The target is a helix-turn-helix domain-containing protein from Megamonas hypermegale.

Target sequence: MIHKIDNKALGTKISCFRRLKGYTQAQLAERTGVSLSYIAKIESGLVSNCVSLPVVNDIAKELDISIDDLVDSNKKIIMG

Starting nanobody, numbered sequentially along the chain: EVQLVESGGGLVQAGGSLRLSCVASGISIFNLNGAWYRQPPGNERDWVATIYKERTEEADSVKGRFTVSRDNAKNTLYLQMNSLEPEDTATYYCWDLDLNIWGQGTLVTVSS

The two are predicted to dock like this:
Amino acid sequence: MIHKIDNKALGTKISCFRRLKGYTQAQLAERTGVSLSYIAKIESGLVSNCVSLPVVNDIAKELDISIDDLVDSNKKIIMG
Amino acid sequence: EVQLVESGGGLVQAGGSLRLSCVASGISIFNLNGAWYRQPPGNERDWVATIYKERTEEADSVKGRFTVSRDNAKNTLYLQMNSLEPEDTATYYCWDLDLNIWGQGTLVTVSS
Repeated sequence: MIHKIDNKALGTKISCFRRLKGYTQAQLAERTGVSLSYIAKIESGLVSNCVSLPVVNDIAKELDISIDDLVDSNKKIIMG
Repeated sequence: EVQLVESGGGLVQAGGSLRLSCVASGISIFNLNGAWYRQPPGNERDWVATIYKERTEEADSVKGRFTVSRDNAKNTLYLQMNSLEPEDTATYYCWDLDLNIWGQGTLVTVSS
């Protein structure tokens, strides 16, 4: 089975970066123009479909990270 | 393969201290970025602290008592836990932010 970043992994990353930025969920929602309930669903991994690319991009920009930091699981490690 | 292994948990009396370690094996890159979470018995996993590049943040409930840090030469994240309270009893997990992997957890029990 091939695992790509799933909704739970994406949600954990968003929560982690949001907390690192010092934002509440409400503040992130306000700054990105989405509802508080949608941010909560995203962070909990409860979104039934993929989070849209525009929403992910807006979140990444607001958190001062790249989309790749949220969705890309590519290795940055040289395996010895 | 890359694995995370937490250690340092155990039974400690209230007011005591523990230092948790999270060693990343199979990794050879600079700057381990990650977070500590905890899952109290019968509850959901809660965020405790994050370290990313030069930035750290700890949850309000532990700020001033817990400190997250890193030793890049050892590929290790630490959680220094001081002034422990029974409410800190939980299984503590580390999470590698860049690789999106979790450790198996280490149990911390704080008795009064």

Every structure and binding outcome here is a computed prediction, not a measurement.

## Step 1: Positions 28 and 35

What does Ser28→Asp/Ala35→Val do in the binder's CDR1? The template, meaning the best design so far, is the starting nanobody, which has no reliable placement and so no contacts to assign.

Result: The variant underperforms in silico and is dropped. Its placement is also uncertain, so contacts offer no explanation.

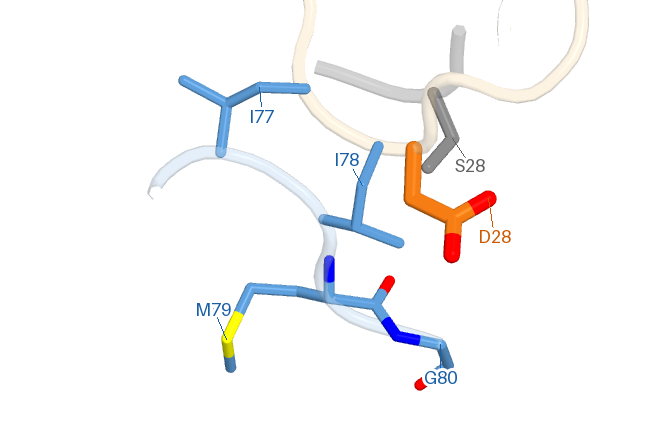
Ser28→Asp near target Ile77 to Gly80, with the old side chain gray, the new one orange and target residues blue. Here and below, any dashes link polar atoms that lie close in one sampled model; the discussion ignores those that don't recur across predictions.

## Step 2: Positions 28 and 95

How does Ser28→Trp/Trp95→Ile fare? It adds an aromatic ring to CDR1 and takes one from CDR3, at sites without known partners.

Result: In silico, it underperforms the template, again without settling on the target.

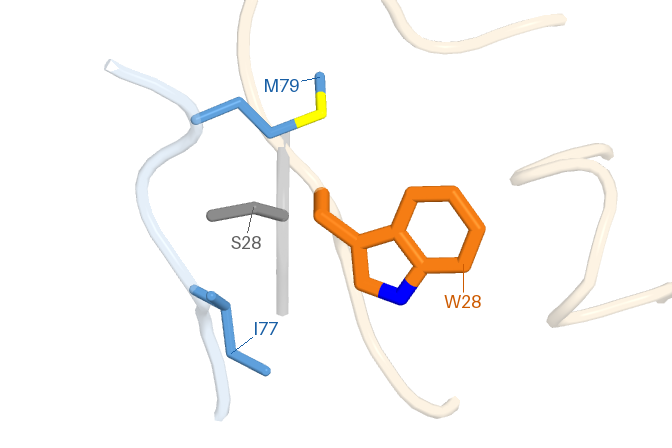
Ser28→Trp near target Ile77 and Met79, with the old binder overlaid on the new pose.

## Step 3: Positions 35 and 95

What about Ala35→Trp/Trp95→Tyr, which enlarges one unplaced side chain and shrinks another?

Result: This pair underperforms in silico and yields no trustworthy interface. The template stays.

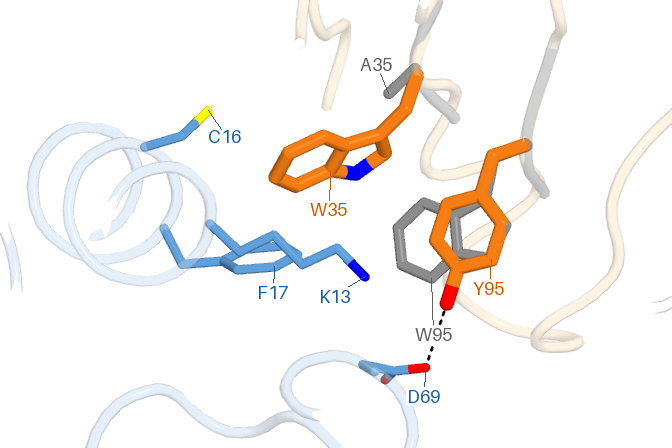
Ala35→Trp/Trp95→Tyr near target Lys13, Cys16, Phe17 and Asp69, with the old binder overlaid.

## Step 4: Positions 95 and 99

What follows from Trp95→Gln/Leu99→Trp, at two CDR3 sites without established contacts?

Result: The design underperforms in silico and remains unplaced. Every variant lacking Trp95 has lost ground, though each carries a second swap.

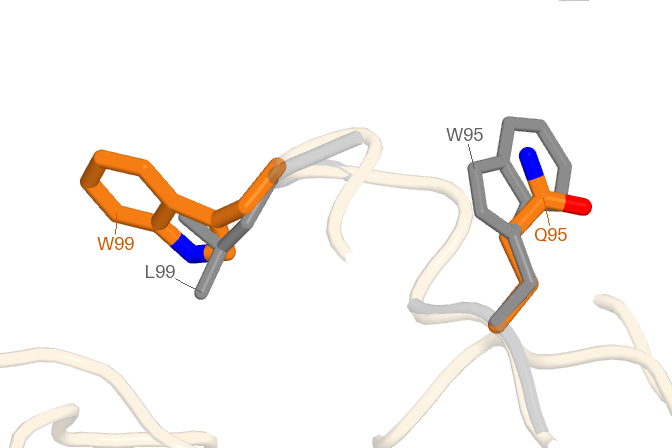
Trp95→Gln/Leu99→Trp, with the old binder overlaid and no target residue close enough to draw.

## Step 5: Positions 29 and 35

How does Ile29→Leu/Ala35→Leu compare? Neither CDR1 residue has a defined partner.

Result: With both leucines, the binder underperforms in silico and is set aside. There is no dependable pose to show why.

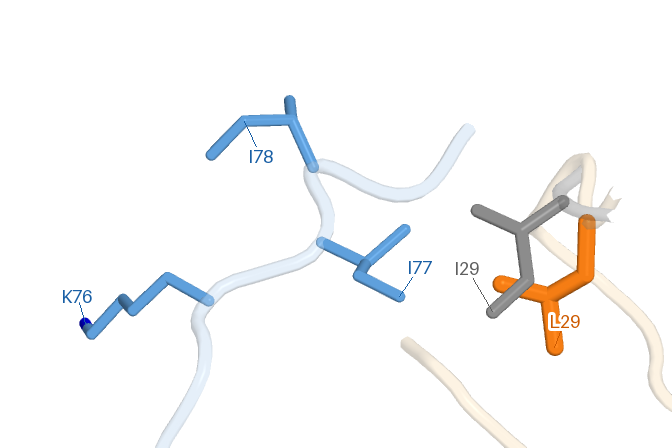
Ile29→Leu near target Lys76, Ile77 and Ile78.

## Step 6: Positions 50 and 57

What happens with Thr50→Ile/Glu57→Asn in CDR2, where contacts are likewise undefined?

Result: The pair outperforms the start in silico and becomes the template. A credible pose appears, with Ile50 against target Cys16 and Leu20. Asn57 also rests on Leu20 and hydrogen-bonds to the backbone of target Arg19. A short, neutral amide may suit that backbone better than glutamate, but this step cannot separate the swaps.

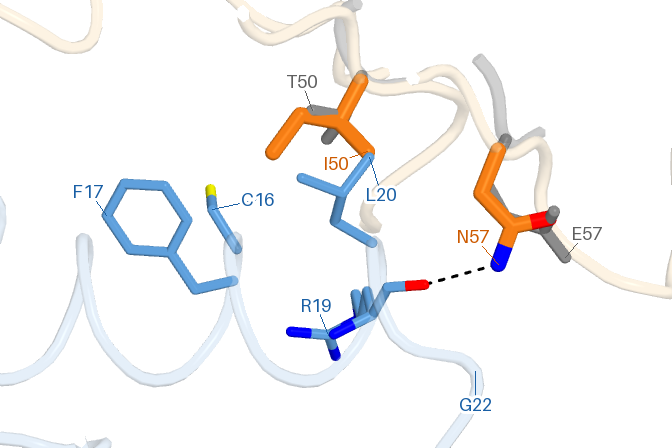
Thr50→Ile/Glu57→Asn near target Cys16, Phe17, Arg19, Leu20 and Gly22.

## Step 7: Positions 26 and 29

What does Gly26→Arg/Ile29→Leu bring to CDR1? Gly26 grazes target Met79, and Ile29 brushes target Lys76.

Result: The variant roughly ties in silico, so the template stands. Arg26 only skims target Ile78 and Gly80, and Leu29 holds no lasting contact. These sites seem peripheral.

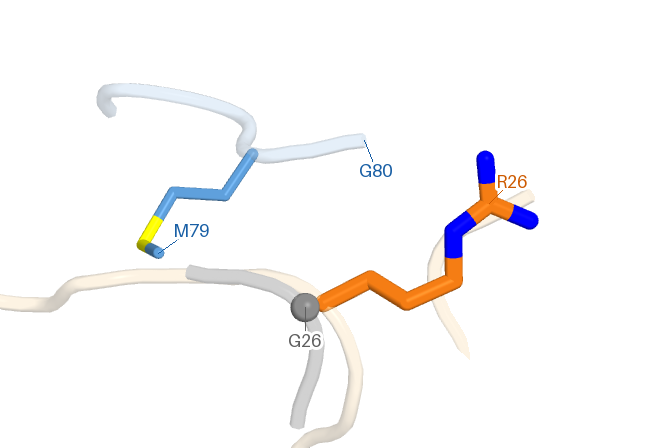
Gly26→Arg near target Met79 and Gly80.

## Step 8: Position 26

And Gly26→Lys alone, replacing the glycine that grazes target Met79?

Result: In silico, it about matches the template and is not kept. Lys26 finds no consistent partner, so its charge probably has little to act on.

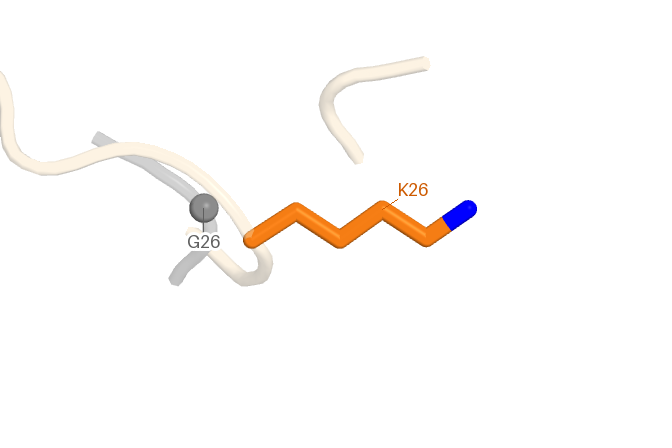
Gly26→Lys, with no target residue close enough to draw.

## Step 9: Positions 56 and 98

How does Thr56→Ser/Asp98→Arg fare? In CDR2, Thr56 lightly touches target Leu20. In CDR3, Asp98 skims target Ser73, Asn74 and Lys76.

Result: It outperforms the template in silico, and both swaps carry forward. Ser56 still grazes Leu20, Arg98 brushes target Asn74 and Ile77, and binder Tyr52 now packs against target Asp69. Reversing the charge may help near this acidic region, though the faint contacts at the swapped sites explain little.

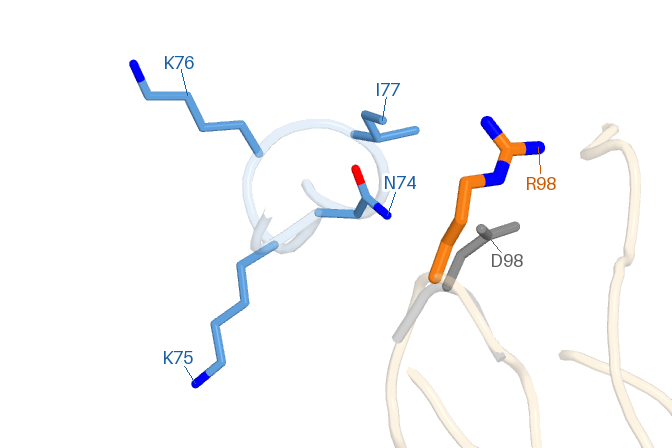
Asp98→Arg near target Asn74 to Ile77.

## Step 10: Position 50

What does Ile50→Leu do where CDR2 meets target Cys16 and Leu20?

Result: Leucine underperforms in silico, so isoleucine stays. The partners are unchanged, which suggests that shape matters: leucine branches farther from the backbone and may fit less comfortably.

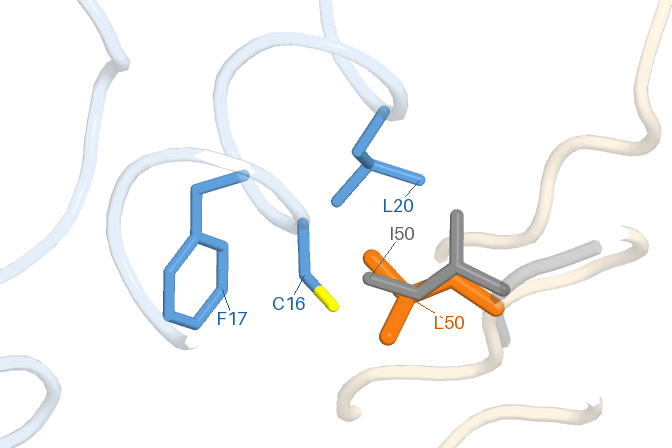
Ile50→Leu near target Cys16, Phe17 and Leu20.

## Step 11: Positions 52 and 97

What comes of Tyr52→Val/Leu97→Val? In CDR2, Tyr52 lies against target Phe17, Leu20 and Asp69 and hydrogen-bonds to Asp69. In CDR3, Leu97 touches Phe17.

Result: The double valine underperforms in silico and is discarded. Val97 keeps Phe17, and Val52 keeps Phe17 and Leu20 but loses Asp69. Binder Asn57 also stops packing against Leu20. The missing tyrosine ring and hydroxyl are the likelier cause.

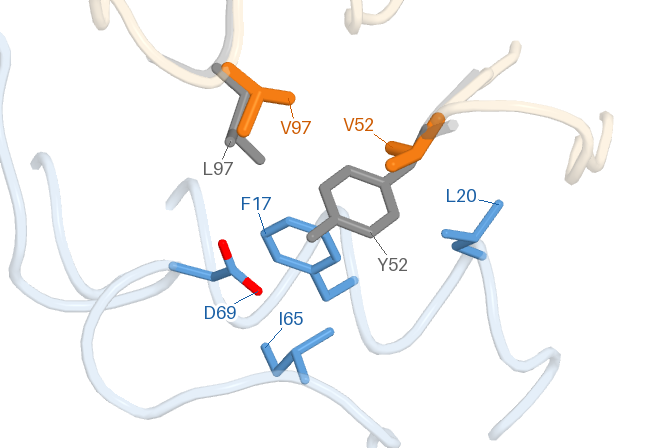
Tyr52→Val/Leu97→Val near target Phe17, Leu20, Ile65 and Asp69.

## Step 12: Position 50

What if Ile50→Thr restores the original residue where isoleucine contacts target Cys16 and Leu20?

Result: Threonine outperforms isoleucine in silico and enters the template. It keeps both partners, while binder Tyr52 gains target Ile65 and binder Tyr37 leaves Cys16. With threonine ahead of isoleucine, and isoleucine ahead of leucine, the site appears to prefer a compact side chain branched near the backbone. This also points to Asn57 as the useful swap in step 6.

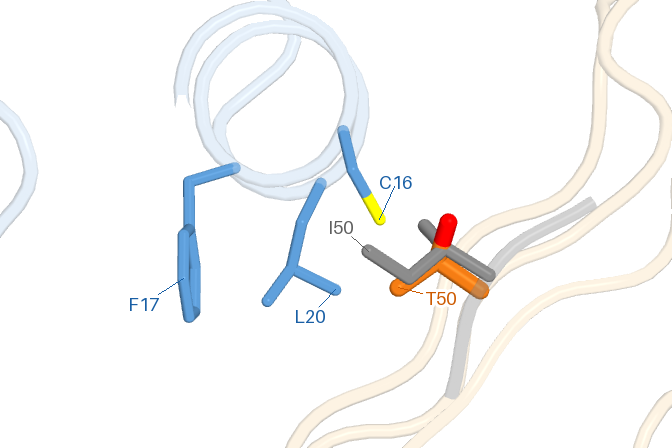
Ile50→Thr near target Cys16, Phe17 and Leu20.

## Step 13: Positions 97 and 99

How does Leu97→Val/Leu99→Asn compare in CDR3? Leu97 now rests on target Lys13 and Phe17, while Leu99 grazes target Lys75 and Ile78.

Result: In silico, the pair outperforms the template and replaces it. Val97 keeps both partners, and Asn99 just brushes target Ser73. Binder Arg98 gains a backbone hydrogen bond to Lys13, and binder Arg55 meets target Asp64, though it also nears the positive target Lys21. Binder Asn100 leaves target Ala9. The loop may sit better, but neither swap can be credited alone.

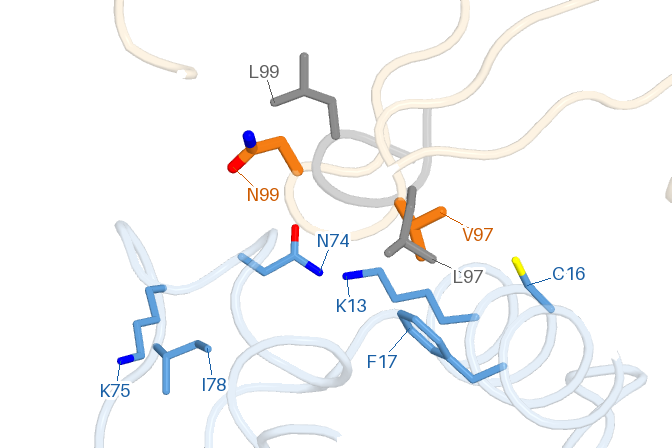
Leu97→Val/Leu99→Asn near target Lys13, Cys16, Phe17, Asn74, Lys75 and Ile78.

## Step 14: Positions 34 and 55

What does Gly34→Leu/Arg55→Leu do? Gly34, in CDR1, has no regular target contact. Arg55, in CDR2, lies against target Leu20 and Asp64, sits near Lys21 and hydrogen-bonds to the backbones of Leu63 and Asp64.

Result: The variant underperforms heavily in silico and is rejected, with no reliable pose left. Leucine cannot make arginine's side-chain hydrogen bonds, and bulk at position 34 may disturb the nanobody itself. Either could be responsible.

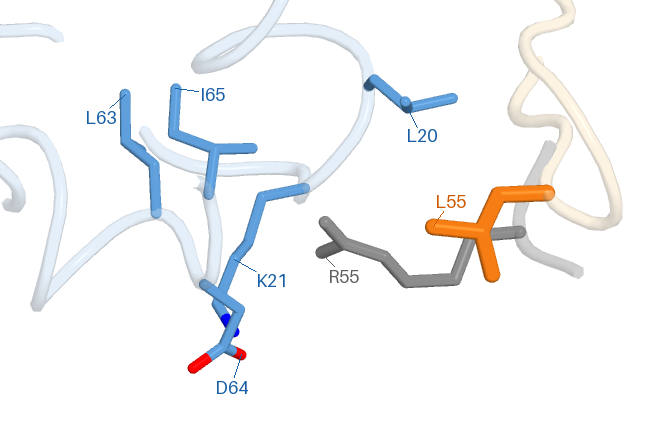
Arg55→Leu near target Leu20, Lys21, Leu63, Asp64 and Ile65.

## Step 15: Positions 52 and 56

What about Tyr52→Asn/Ser56→Asp? Tyr52 contacts target Phe17, Leu20, Ile65 and Asp69, with hydrogen bonds to Asp69 and the Ser66 backbone. Ser56 skims Leu20.

Result: It underperforms by a wide margin in silico, and the template stays. Asn52 retains only Leu20, and Asp56 has no stable partner. The pose shifts, bringing binder Asn33 onto Phe17 and Leu20 and binder Tyr37 onto target Thr12, while binder Arg55 loses its hydrogen bonds to the target backbone. As in step 11, losing tyrosine probably matters, though the added negative charge may contribute.

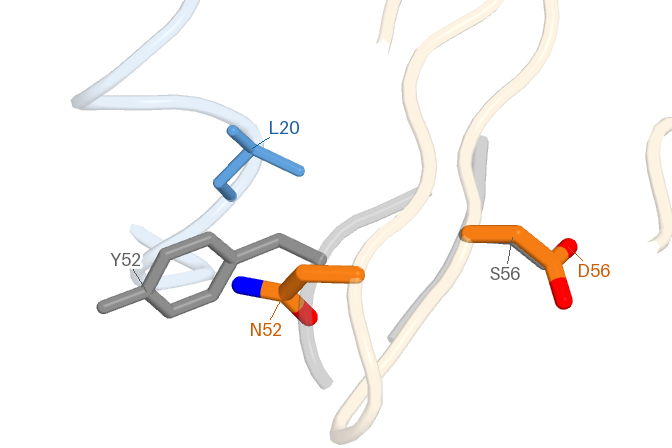
Tyr52→Asn/Ser56→Asp near target Leu20, with the old binder overlaid.

## Step 16: Positions 97 and 99

How does Val97→Glu/Asn99→Leu fare? Val97 sits against target Lys13 and Phe17, and Asn99 grazes target Ser73.

Result: This design greatly underperforms in silico and is dropped. Glu97 keeps Phe17 but loses Lys13 and lies near the negative target Asp69. Binder Arg98 loses its bond to Lys13 and picks up target Ile77. Leu99 packs against target Asn74 and Ile78 and forms a backbone hydrogen bond to Asn74. Charge repulsion at this hydrophobic site plausibly outweighs the added contacts.

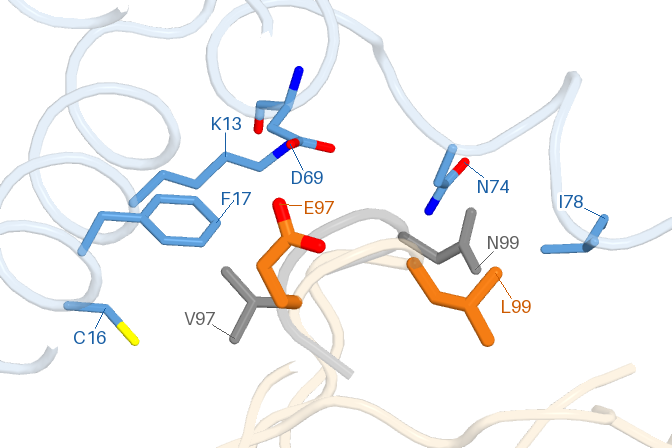
Val97→Glu/Asn99→Leu near target Lys13, Cys16, Phe17, Asp69, Asn74 and Ile78.

## What the target wants

The best design comes from step 13 and carries Thr56→Ser/Glu57→Asn/Leu97→Val/Asp98→Arg/Leu99→Asn. It far outperforms the start in silico, with a moderately confident predicted interface.

Final sequence: EVQLVESGGGLVQAGGSLRLSCVASGISIFNLNGAWYRQPPGNERDWVATIYKERSNEADSVKGRFTVSRDNAKNTLYLQMNSLEPEDTATYYCWDVRNNIWGQGTLVTVSS

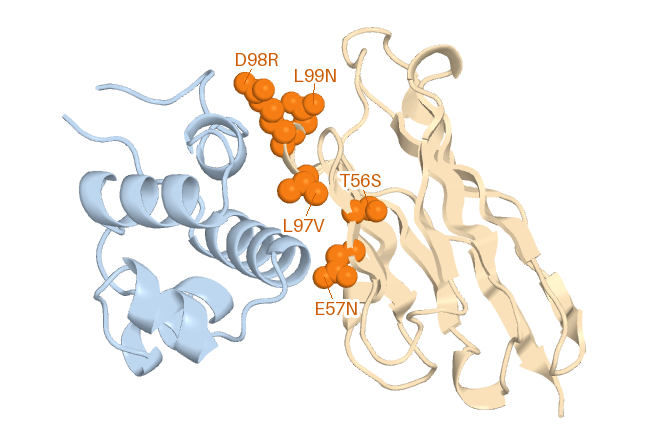
The final complex, with the target pale blue, the binder pale orange and side chains that differ from the start as orange spheres.

The predictions favor covering the target's helical patch of Cys16, Phe17 and Leu20, with polar anchors around it. In CDR2, that means compact threonine at 50, tyrosine at 52 spanning the patch and Asp69, arginine at 55 reaching the target backbone at Leu63 and Asp64, and asparagine at 57 bonding to it at Arg19 and Leu20. Framework Trp47 rests on target Arg19.

In CDR3, they favor Trp95 over target Thr12, Lys13 and Cys16, a small hydrophobic residue at 97 against Phe17, and arginine at 98, which in the final model lies against target Asp68 and forms a salt bridge with Asp69.

They argue against leucine at 50 and, on the evidence of paired swaps, against shrinking Tyr52, combining leucines at 34 and 55, or placing an acid at 97. Extra positive charge at 26 brings no predicted gain.